# Mutating a minibinder against a bacterial methyltransferase domain

The target is a bacterial methyltransferase domain-containing protein.

Target sequence: MKSENEILNRIYNLSGDPEETRDAYKDWAENYDDDTVEGMGYVAPAVASDKLRALLPDTSIRILDAGCGTGLAGVELNKRGYQNVDGMDLSPDMLTVARRKEVYDDLREADMTETLDYPDNAYDAIICVGAFTHAHVGPKGFDELVRITRPGGGIVATVHEDVWDEDKYADYLKKLEASGKAKIREADEADYHVHKCRLVVLEPV

Starting binder: MSLVEEAAEFVKENKGNPLKIHLALVLAFKFIAEKKGIKDPEIKAEFNYLADQFLEFRGQGDEEGAKKTLKEILELLRKISQ

The two are predicted to dock like this:
């Protein structure tokens, strides 16, 4: 069942141990993520990063990339001069890719459906692209994002178009605002690659 | 079978292993780009974005997004292989 193409044979010979695959990834894919490239300004990580910069232009602020995935938003923040960025994601595989971006101070495994192991007001801002989807995280995930962001800071998040209505995100965010915990600055439609999303901008109070 | 066609088949056969899939796509791009002398940084940036976005759609359980993004990846690989 091995490929006649020697490139793919190296992958077929892996044992299936996830740690072995992560180690091989570090070795075999080296240098693919080391180039910095202009462009792609129309994609959701770039649009969200522009929104955050418009809200909080001081590039010395502390930012959490919540649900960072492969680190696409971290790269866009780095291009815009932000140097104090941490990331978190549920998936060790995603974090393996994100680490190679070399744009994060700290990367940790964390589950947005649980209480996050960050202090209150730990960050000046949060960017959260691609985490509010069908998979796992519902609108309640905003509770922890608000808690760990300082009052007067900023949260920029995408919410997938399909879950926005289905999971009643608008209602949840209005309740969060009515409770005095955050202000809704924006919730406009935006593109998320082959989908639409809501680009949500909150200011914790 | 071409490297692009083998990579596409690898993706189908390994749906439960997103990092192996990502690695296969990256290595296929590296091989083709080196063989064809592709040095355009915009082509590399487009590939990197698509490969990352594919992995993220798979992690999100977004099968439609993953399928469409994979199609874009394979089309890019075929184009640069010519």
């Amino acid at each position: 069942m091995k490929s006649e193409n020697e490139i793919l044979n190296r992958i077929y010979n892996l044992s299936g141990d996830p740690e072995e695959t992560r180690d091989a990834y570090k070795d075999w894919a080296e240098n693919y993520d080391d180039d910095t490239v202009e462009g792609m300004g129309y994609v959701a990580p770039a649009v969200a990063s522009d929104k955050l910069r418009a809200l909080l232009p001081d590039t010395s602020i502390r930012i959490l990339d919540a649900g960072c995935g492969t680190g696409l938003a971290g790269v866009e923040l780095n291009k815009r001069g932000y140097q104090n960025v941490d990331g978190m994601d549920l998936s060790p595989d995603m974090l393996t890719v994100a680490r190679r971006k070399e744009v994060y101070d700290d990367l940790r495994e964390a589950d947005m459906t649980e209480t996050l192991d960050y202090p209150d007001n730990a960050y000046d801002a949060i960017i959260c692209v691609g985490a509010f989807t069908h998979a796992h995280v519902g609108p309640k995930g905003f509770d922890e994002l608000v808690r760990i962001t300082r009052p007067g800071g900023g949260i920029v998040a995408t919410v997938h178009e399909d879950v926005w209505d289905e999971d009643k995100y608008a209602d949840y965010l209005k309740k969060l605002e009515a409770s005095g915990k955050a202000k809704i600055r924006e919730a406009d439609e935006a593109d998320y690659h082959v989908h639409k999303c809501r680009l949500v901008v909150l200011e914790p109070v | 079978m071409s490297l692009v066609e083998e990579a596409a088949e690898f993706v189908k056969e390994n749906k439960g292993n997103p990092l192996k899939i990502h690695l296969a796509l990256v290595l296929a791009f590296k091989f083709i780009a080196e063989k064809k002398g592709i040095k355009d940084p915009e082509i590399k940036a487009e590939f990197n974005y698509l490969a990352d976005q594919f992995l993220e759609f798979r992690g999100q359980g977004d099968e439609e997004g993953a399928k469409k993004t994979l199609k874009e990846i394979l089309e890019l690989l075929r184009k640069i292989s010519q």

All structures and binding outcomes here are predictions, not experimental measurements.

## Trial 1: A45S/N48D

A45S/N48D makes predicted binding much weaker. In the starting binder, A45 rests against target V37, and N48 hydrogen-bonds to the backbone of target Y32. The variant cannot be placed reliably. Serine may suit the nonpolar contact poorly, and aspartate cannot donate a hydrogen bond as asparagine can. The starting design remains the running best.

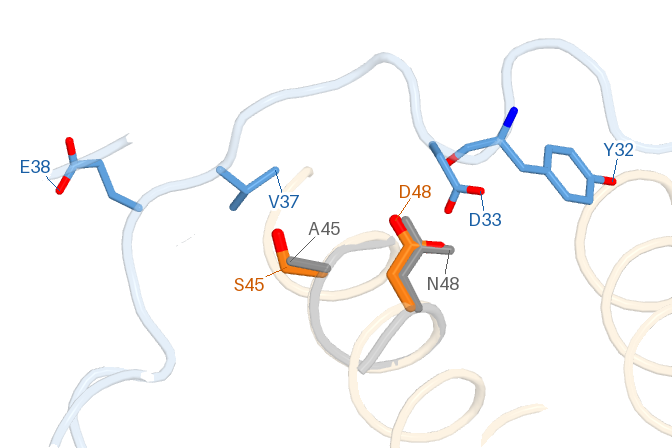
A45S/N48D overlaid on the earlier pose near target Y32 and V37, with old side chains gray, new ones orange and target residues blue. Only one of the repeated predictions is pictured each time, with dashes for its possible hydrogen bonds; the text goes by what most predictions agree on, which may be fewer bonds.

## Trial 2: L19Y/L23W

With L19Y/L23W, computed binding goes down sharply. Both binder leucines lie against target Y25, with L19 also reaching T21 and D93, and L23 reaching I11 and W28. No dependable complex emerges, perhaps because bulky rings crowd this surface.

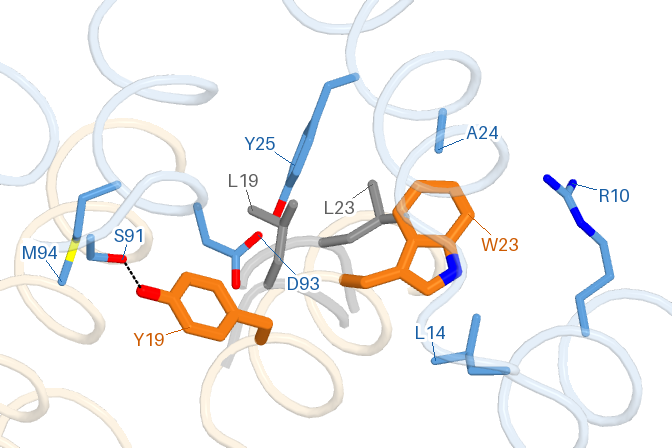
L19Y/L23W beside target L14, A24, Y25 and D93.

## Trial 3: L3E/F57S

L3E/F57S is computed to be highly unfavorable. Binder L3 contacts target N5 and L8, while F57 covers the target stretch from Y192 to H195. The variant's position is uncertain, but both mutations remove hydrophobic surface, and either could be responsible.

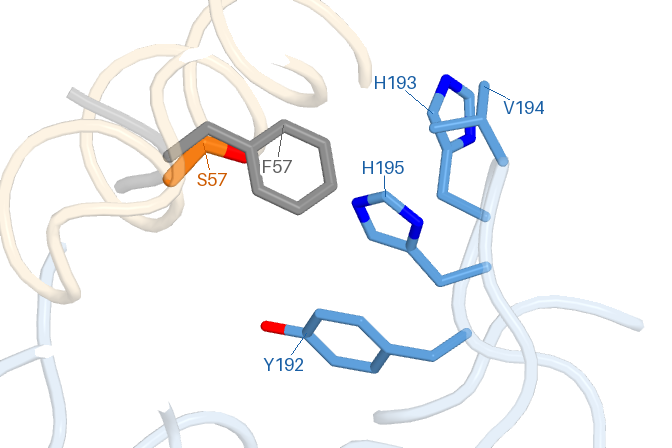
F57S overlaid on the earlier pose beside target Y192 through H195.

## Trial 4: Q53E/Q60I

Q53E/Q60I underperforms badly in silico. Binder Q53 leans on target H193, and Q60 hydrogen-bonds to target Y192 and the G130 backbone. Isoleucine's side chain cannot make those bonds, and glutamate adds a charge. Without a trustworthy model of the variant, both explanations are tentative.

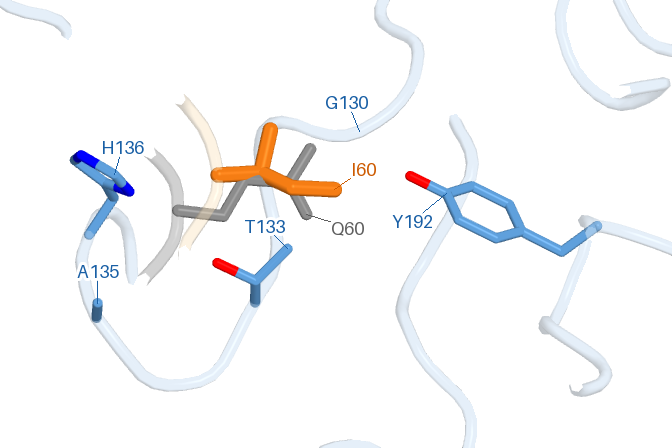
Q60I near target G130, T133 and Y192.

## Trial 5: L19K/L27Y

Predicted binding is weaker with L19K/L27Y. Binder K19 forms a salt bridge with target D93 and a hydrogen bond to the G16 backbone, but abandons T21, R22 and Y25. Binder Y27 bonds to target D23 while leaving I7 and W28, and the whole binder shifts. The new polar links apparently fail to repay the lost packing.

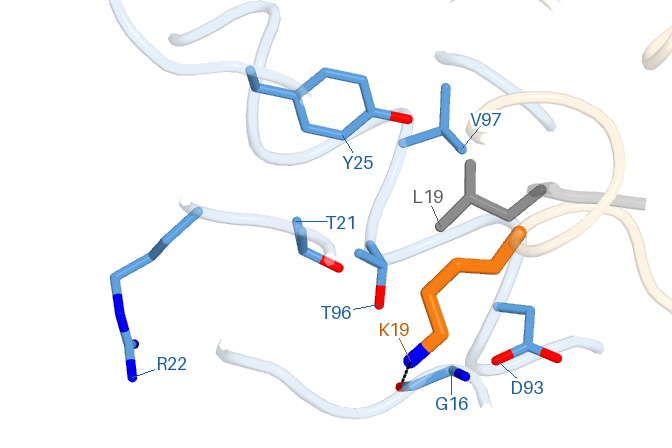
L19K among target G16, T21, Y25 and D93.

## Trial 6: H22F/F57Y

H22F/F57Y is predicted to impair binding severely. Binder H22 hydrogen-bonds to target Y25, which a phenylalanine ring cannot do, and F57Y adds a hydroxyl near target Y192 through H195. No clear binding arrangement emerges, and the two effects cannot be separated.

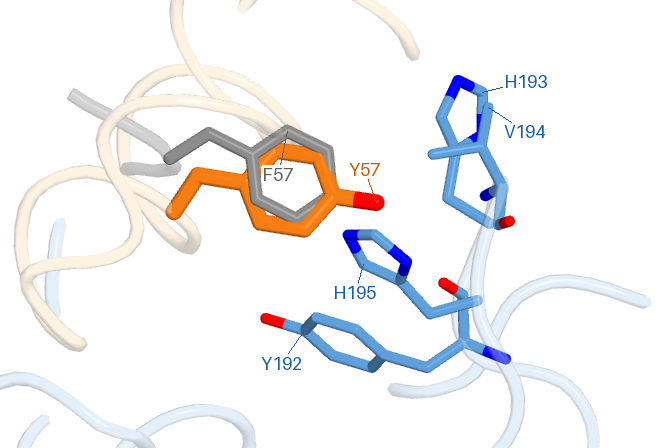
F57Y superimposed on the earlier pose near target Y192 through H195.

## Trial 7: A7L/G59M

Computed binding goes up with A7L/G59M. Binder G59 only grazes target M94, whereas methionine settles against it. Position 7 stays marginal, although binder F10 gains contact with target L8. Added hydrophobic contact plausibly outweighs losses elsewhere, including binder N48's bond to target Y32. The pair carries forward as the running best.

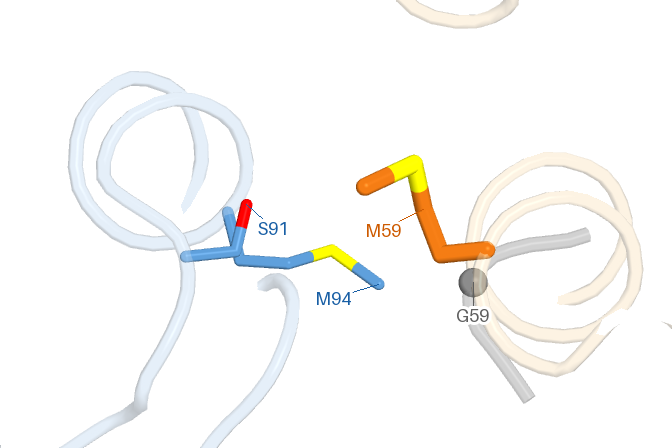
G59M beside target S91 and M94.

## Trial 8: N17E/F31Q

N17E/F31Q outperforms the running best in silico and replaces it. Binder position 17 loses its faint contact with target T21, and Q31 meets target I7 as phenylalanine does. Binder L27 also loses contact with target I11. These contacts do not explain the gain.

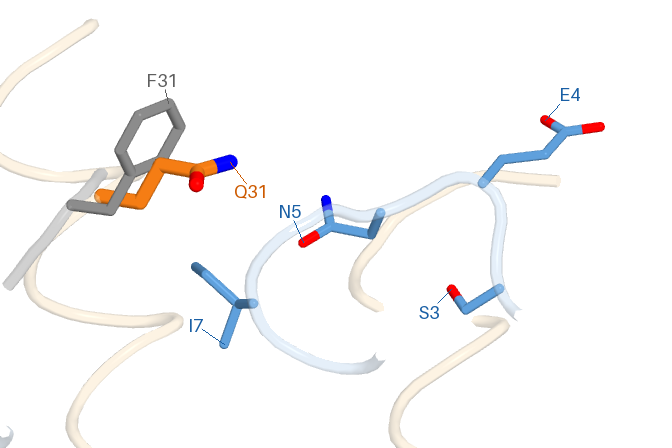
F31Q near target S3, E4, N5 and I7.

## Trial 9: K68Y

K68Y leaves predicted binding about the same. Either side chain lies against target V194. Binder Q60 gains a hydrogen bond to target Y192, while binder E56 and F57 lose contact with target M94 and V194, respectively. The changes may cancel, and K68 stays.

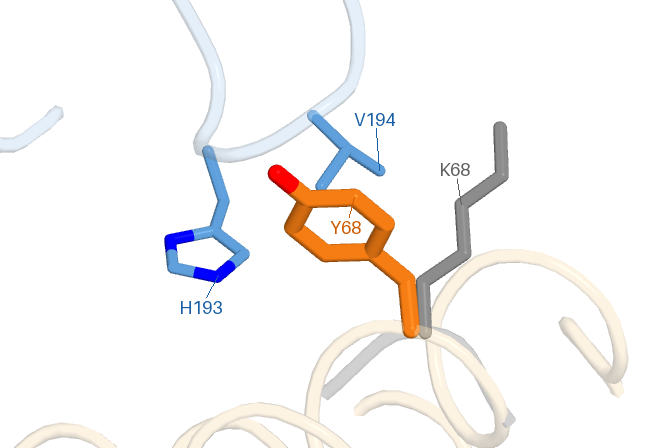
K68Y beside target H193 and V194.

## Trial 10: Q60N

Q60N is computed to be unfavorable. Binder Q60 hydrogen-bonds to the backbone of target G130, but N60 only brushes that loop. Asparagine offers the same amide on a chain one carbon shorter, so reach probably matters here.

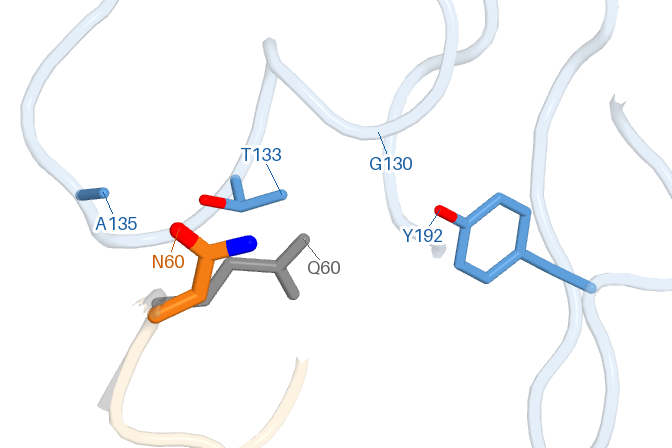
Q60N near target G130, T133 and A135.

## Trial 11: A51L/E56D

With A51L/E56D, computed binding goes down. Binder A51 skims target Y32, and L51 finds no lasting partner. Binder D56 keeps the hydrogen bonds to target T70 but loses M94, while binder Y49 loses its bond to target H193. The shorter acid may fit less well, though the leucine could also contribute.

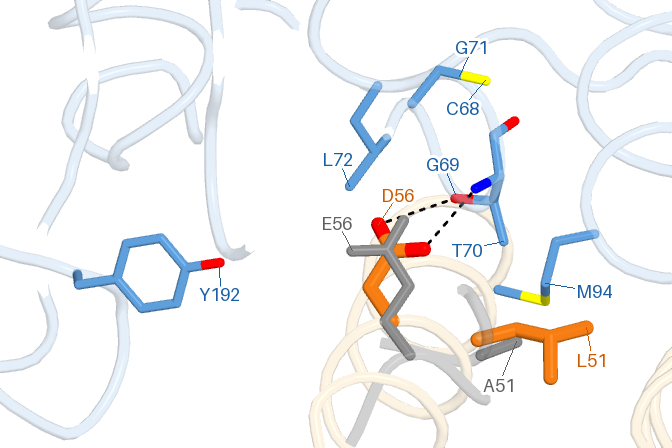
A51L/E56D with target T70, L72 and M94.

## Trial 12: E56Q/F57N

Predicted binding is far weaker for E56Q/F57N. The mutations neutralize the binder acid that bonds to target T70 and remove the ring covering target Y192 through H195. The variant has no reliable placement. As with L3E/F57S, losing the ring is a plausible but unisolated cause.

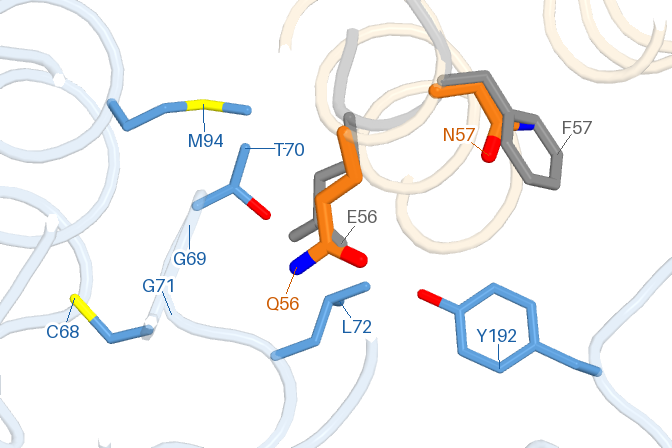
E56Q/F57N overlaid on the earlier pose near target T70, M94 and Y192.

## Trial 13: E42K

E42K is computed to be roughly neutral. Neither side chain keeps a contact with the target, which probably explains why reversing the charge matters so little. The running best retains E42.

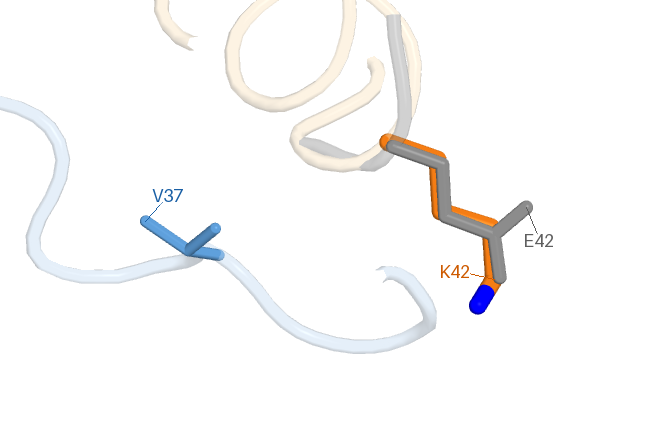
E42K shown with target V37.

## Trial 14: L55F

L55F is predicted to improve binding. Binder L55 contacts target T70 and M94; phenylalanine keeps both and extends to D93 and V97. The broader ring seems to fill this site more completely. Elsewhere, binder K30 gains a salt bridge with target E30, while binder V26 and F47 lose contact with target Y32. L55F joins the running best.

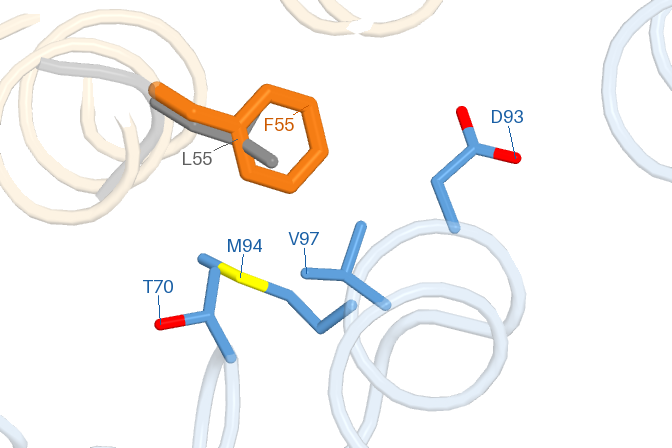
L55F among target T70, D93, M94 and V97.

## Trial 15: Y49L/G65L

Y49L/G65L underperforms by a wide margin in silico. Binder Y49 nestles among target M40, V43 and L72 and hydrogen-bonds to H193. Leucine keeps only M40 of these, engaging target G41 and Y42 instead. Binder L65 now meets target V194, but binder D52 loses its bond to target T70. Tyrosine's ring and hydroxyl may both be missed.

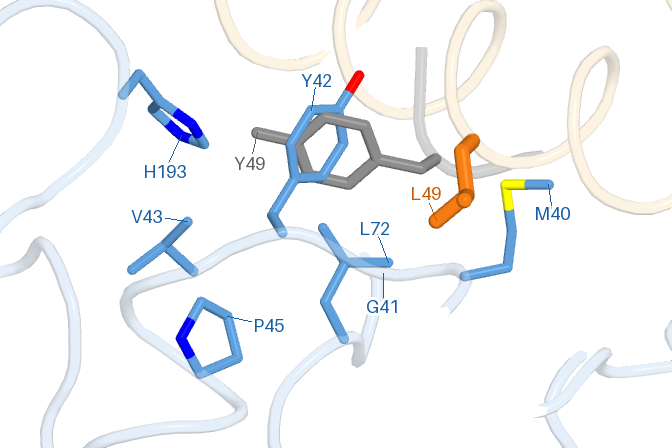
Y49L near target M40, Y42, V43, L72 and H193.

## Trial 16: Q53V/F57Y

Q53V/F57Y is predicted to impair binding. Binder V53 retains target H193 but no longer reaches Y192. Binder Y57 hydrogen-bonds to the backbones of target Y192 and V194, yet gives up packing against Y192 and H193. As with L19K/L27Y, new polar bonds seem a poor trade for close fit.

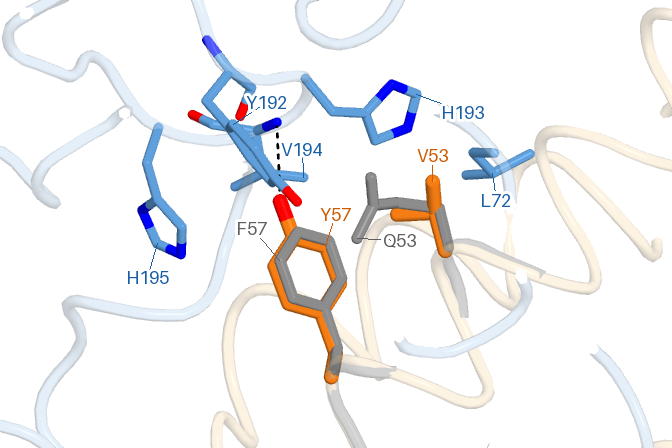
Q53V/F57Y beside target L72 and Y192 through H195.

## Trial 17: D62N

Computed binding goes down steeply with D62N. Binder D62 sits against target H195 and hydrogen-bonds to it, whereas N62 holds no stable contact. Binder Q53 and T69 also lose packing against target Y192 and H193, respectively. Because the two side chains are similar in size, the charged carboxylate is probably what suits this histidine.

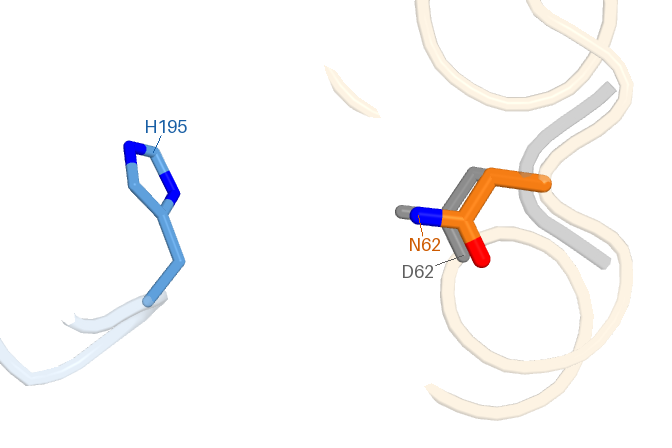
D62N beside target H195.

## The final design

The overall best carries A7L/N17E/F31Q/L55F/G59M. Its predicted binding is much stronger than the starting design's, and its interface is modelled with confidence.

Final binder: MSLVEELAEFVKENKGEPLKIHLALVLAFKQIAEKKGIKDPEIKAEFNYLADQFFEFRMQGDEEGAKKTLKEILELLRKISQ

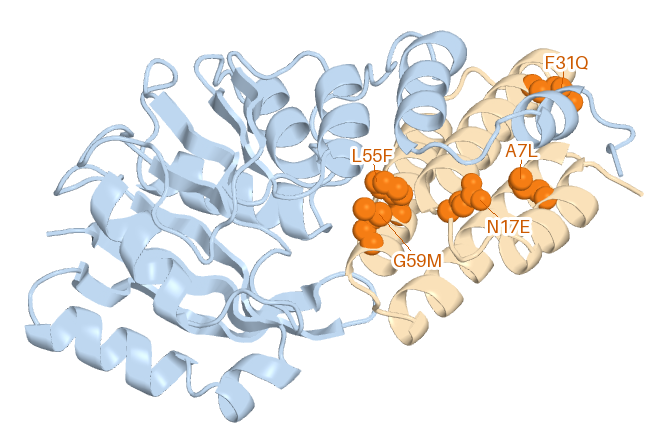
The final complex, with the target pale blue, the binder pale orange and the mutated side chains as orange spheres.

## What this target wants from a binder

The predictions favor generous hydrophobic contact around target M94: phenylalanine at binder position 55 and, less certainly, methionine at 59. They also favor precise polar partners, with aspartate at binder position 62 for target H195 and glutamine at 60 to reach the target G130 backbone.

Paired mutations give less direct support for the other binder positions. They suggest keeping F57 against target Y192 through H195, Y49 between target M40 and H193, and E56 at target T70. Along the target helix bearing Y25 and W28, they point to binder leucines at 19, 23 and 27, with a hydrogen-bonding histidine at 22.

The models discourage neutralizing binder D62, shortening Q60, removing the rings at 49 and 57, or giving up established packing for new hydrogen bonds.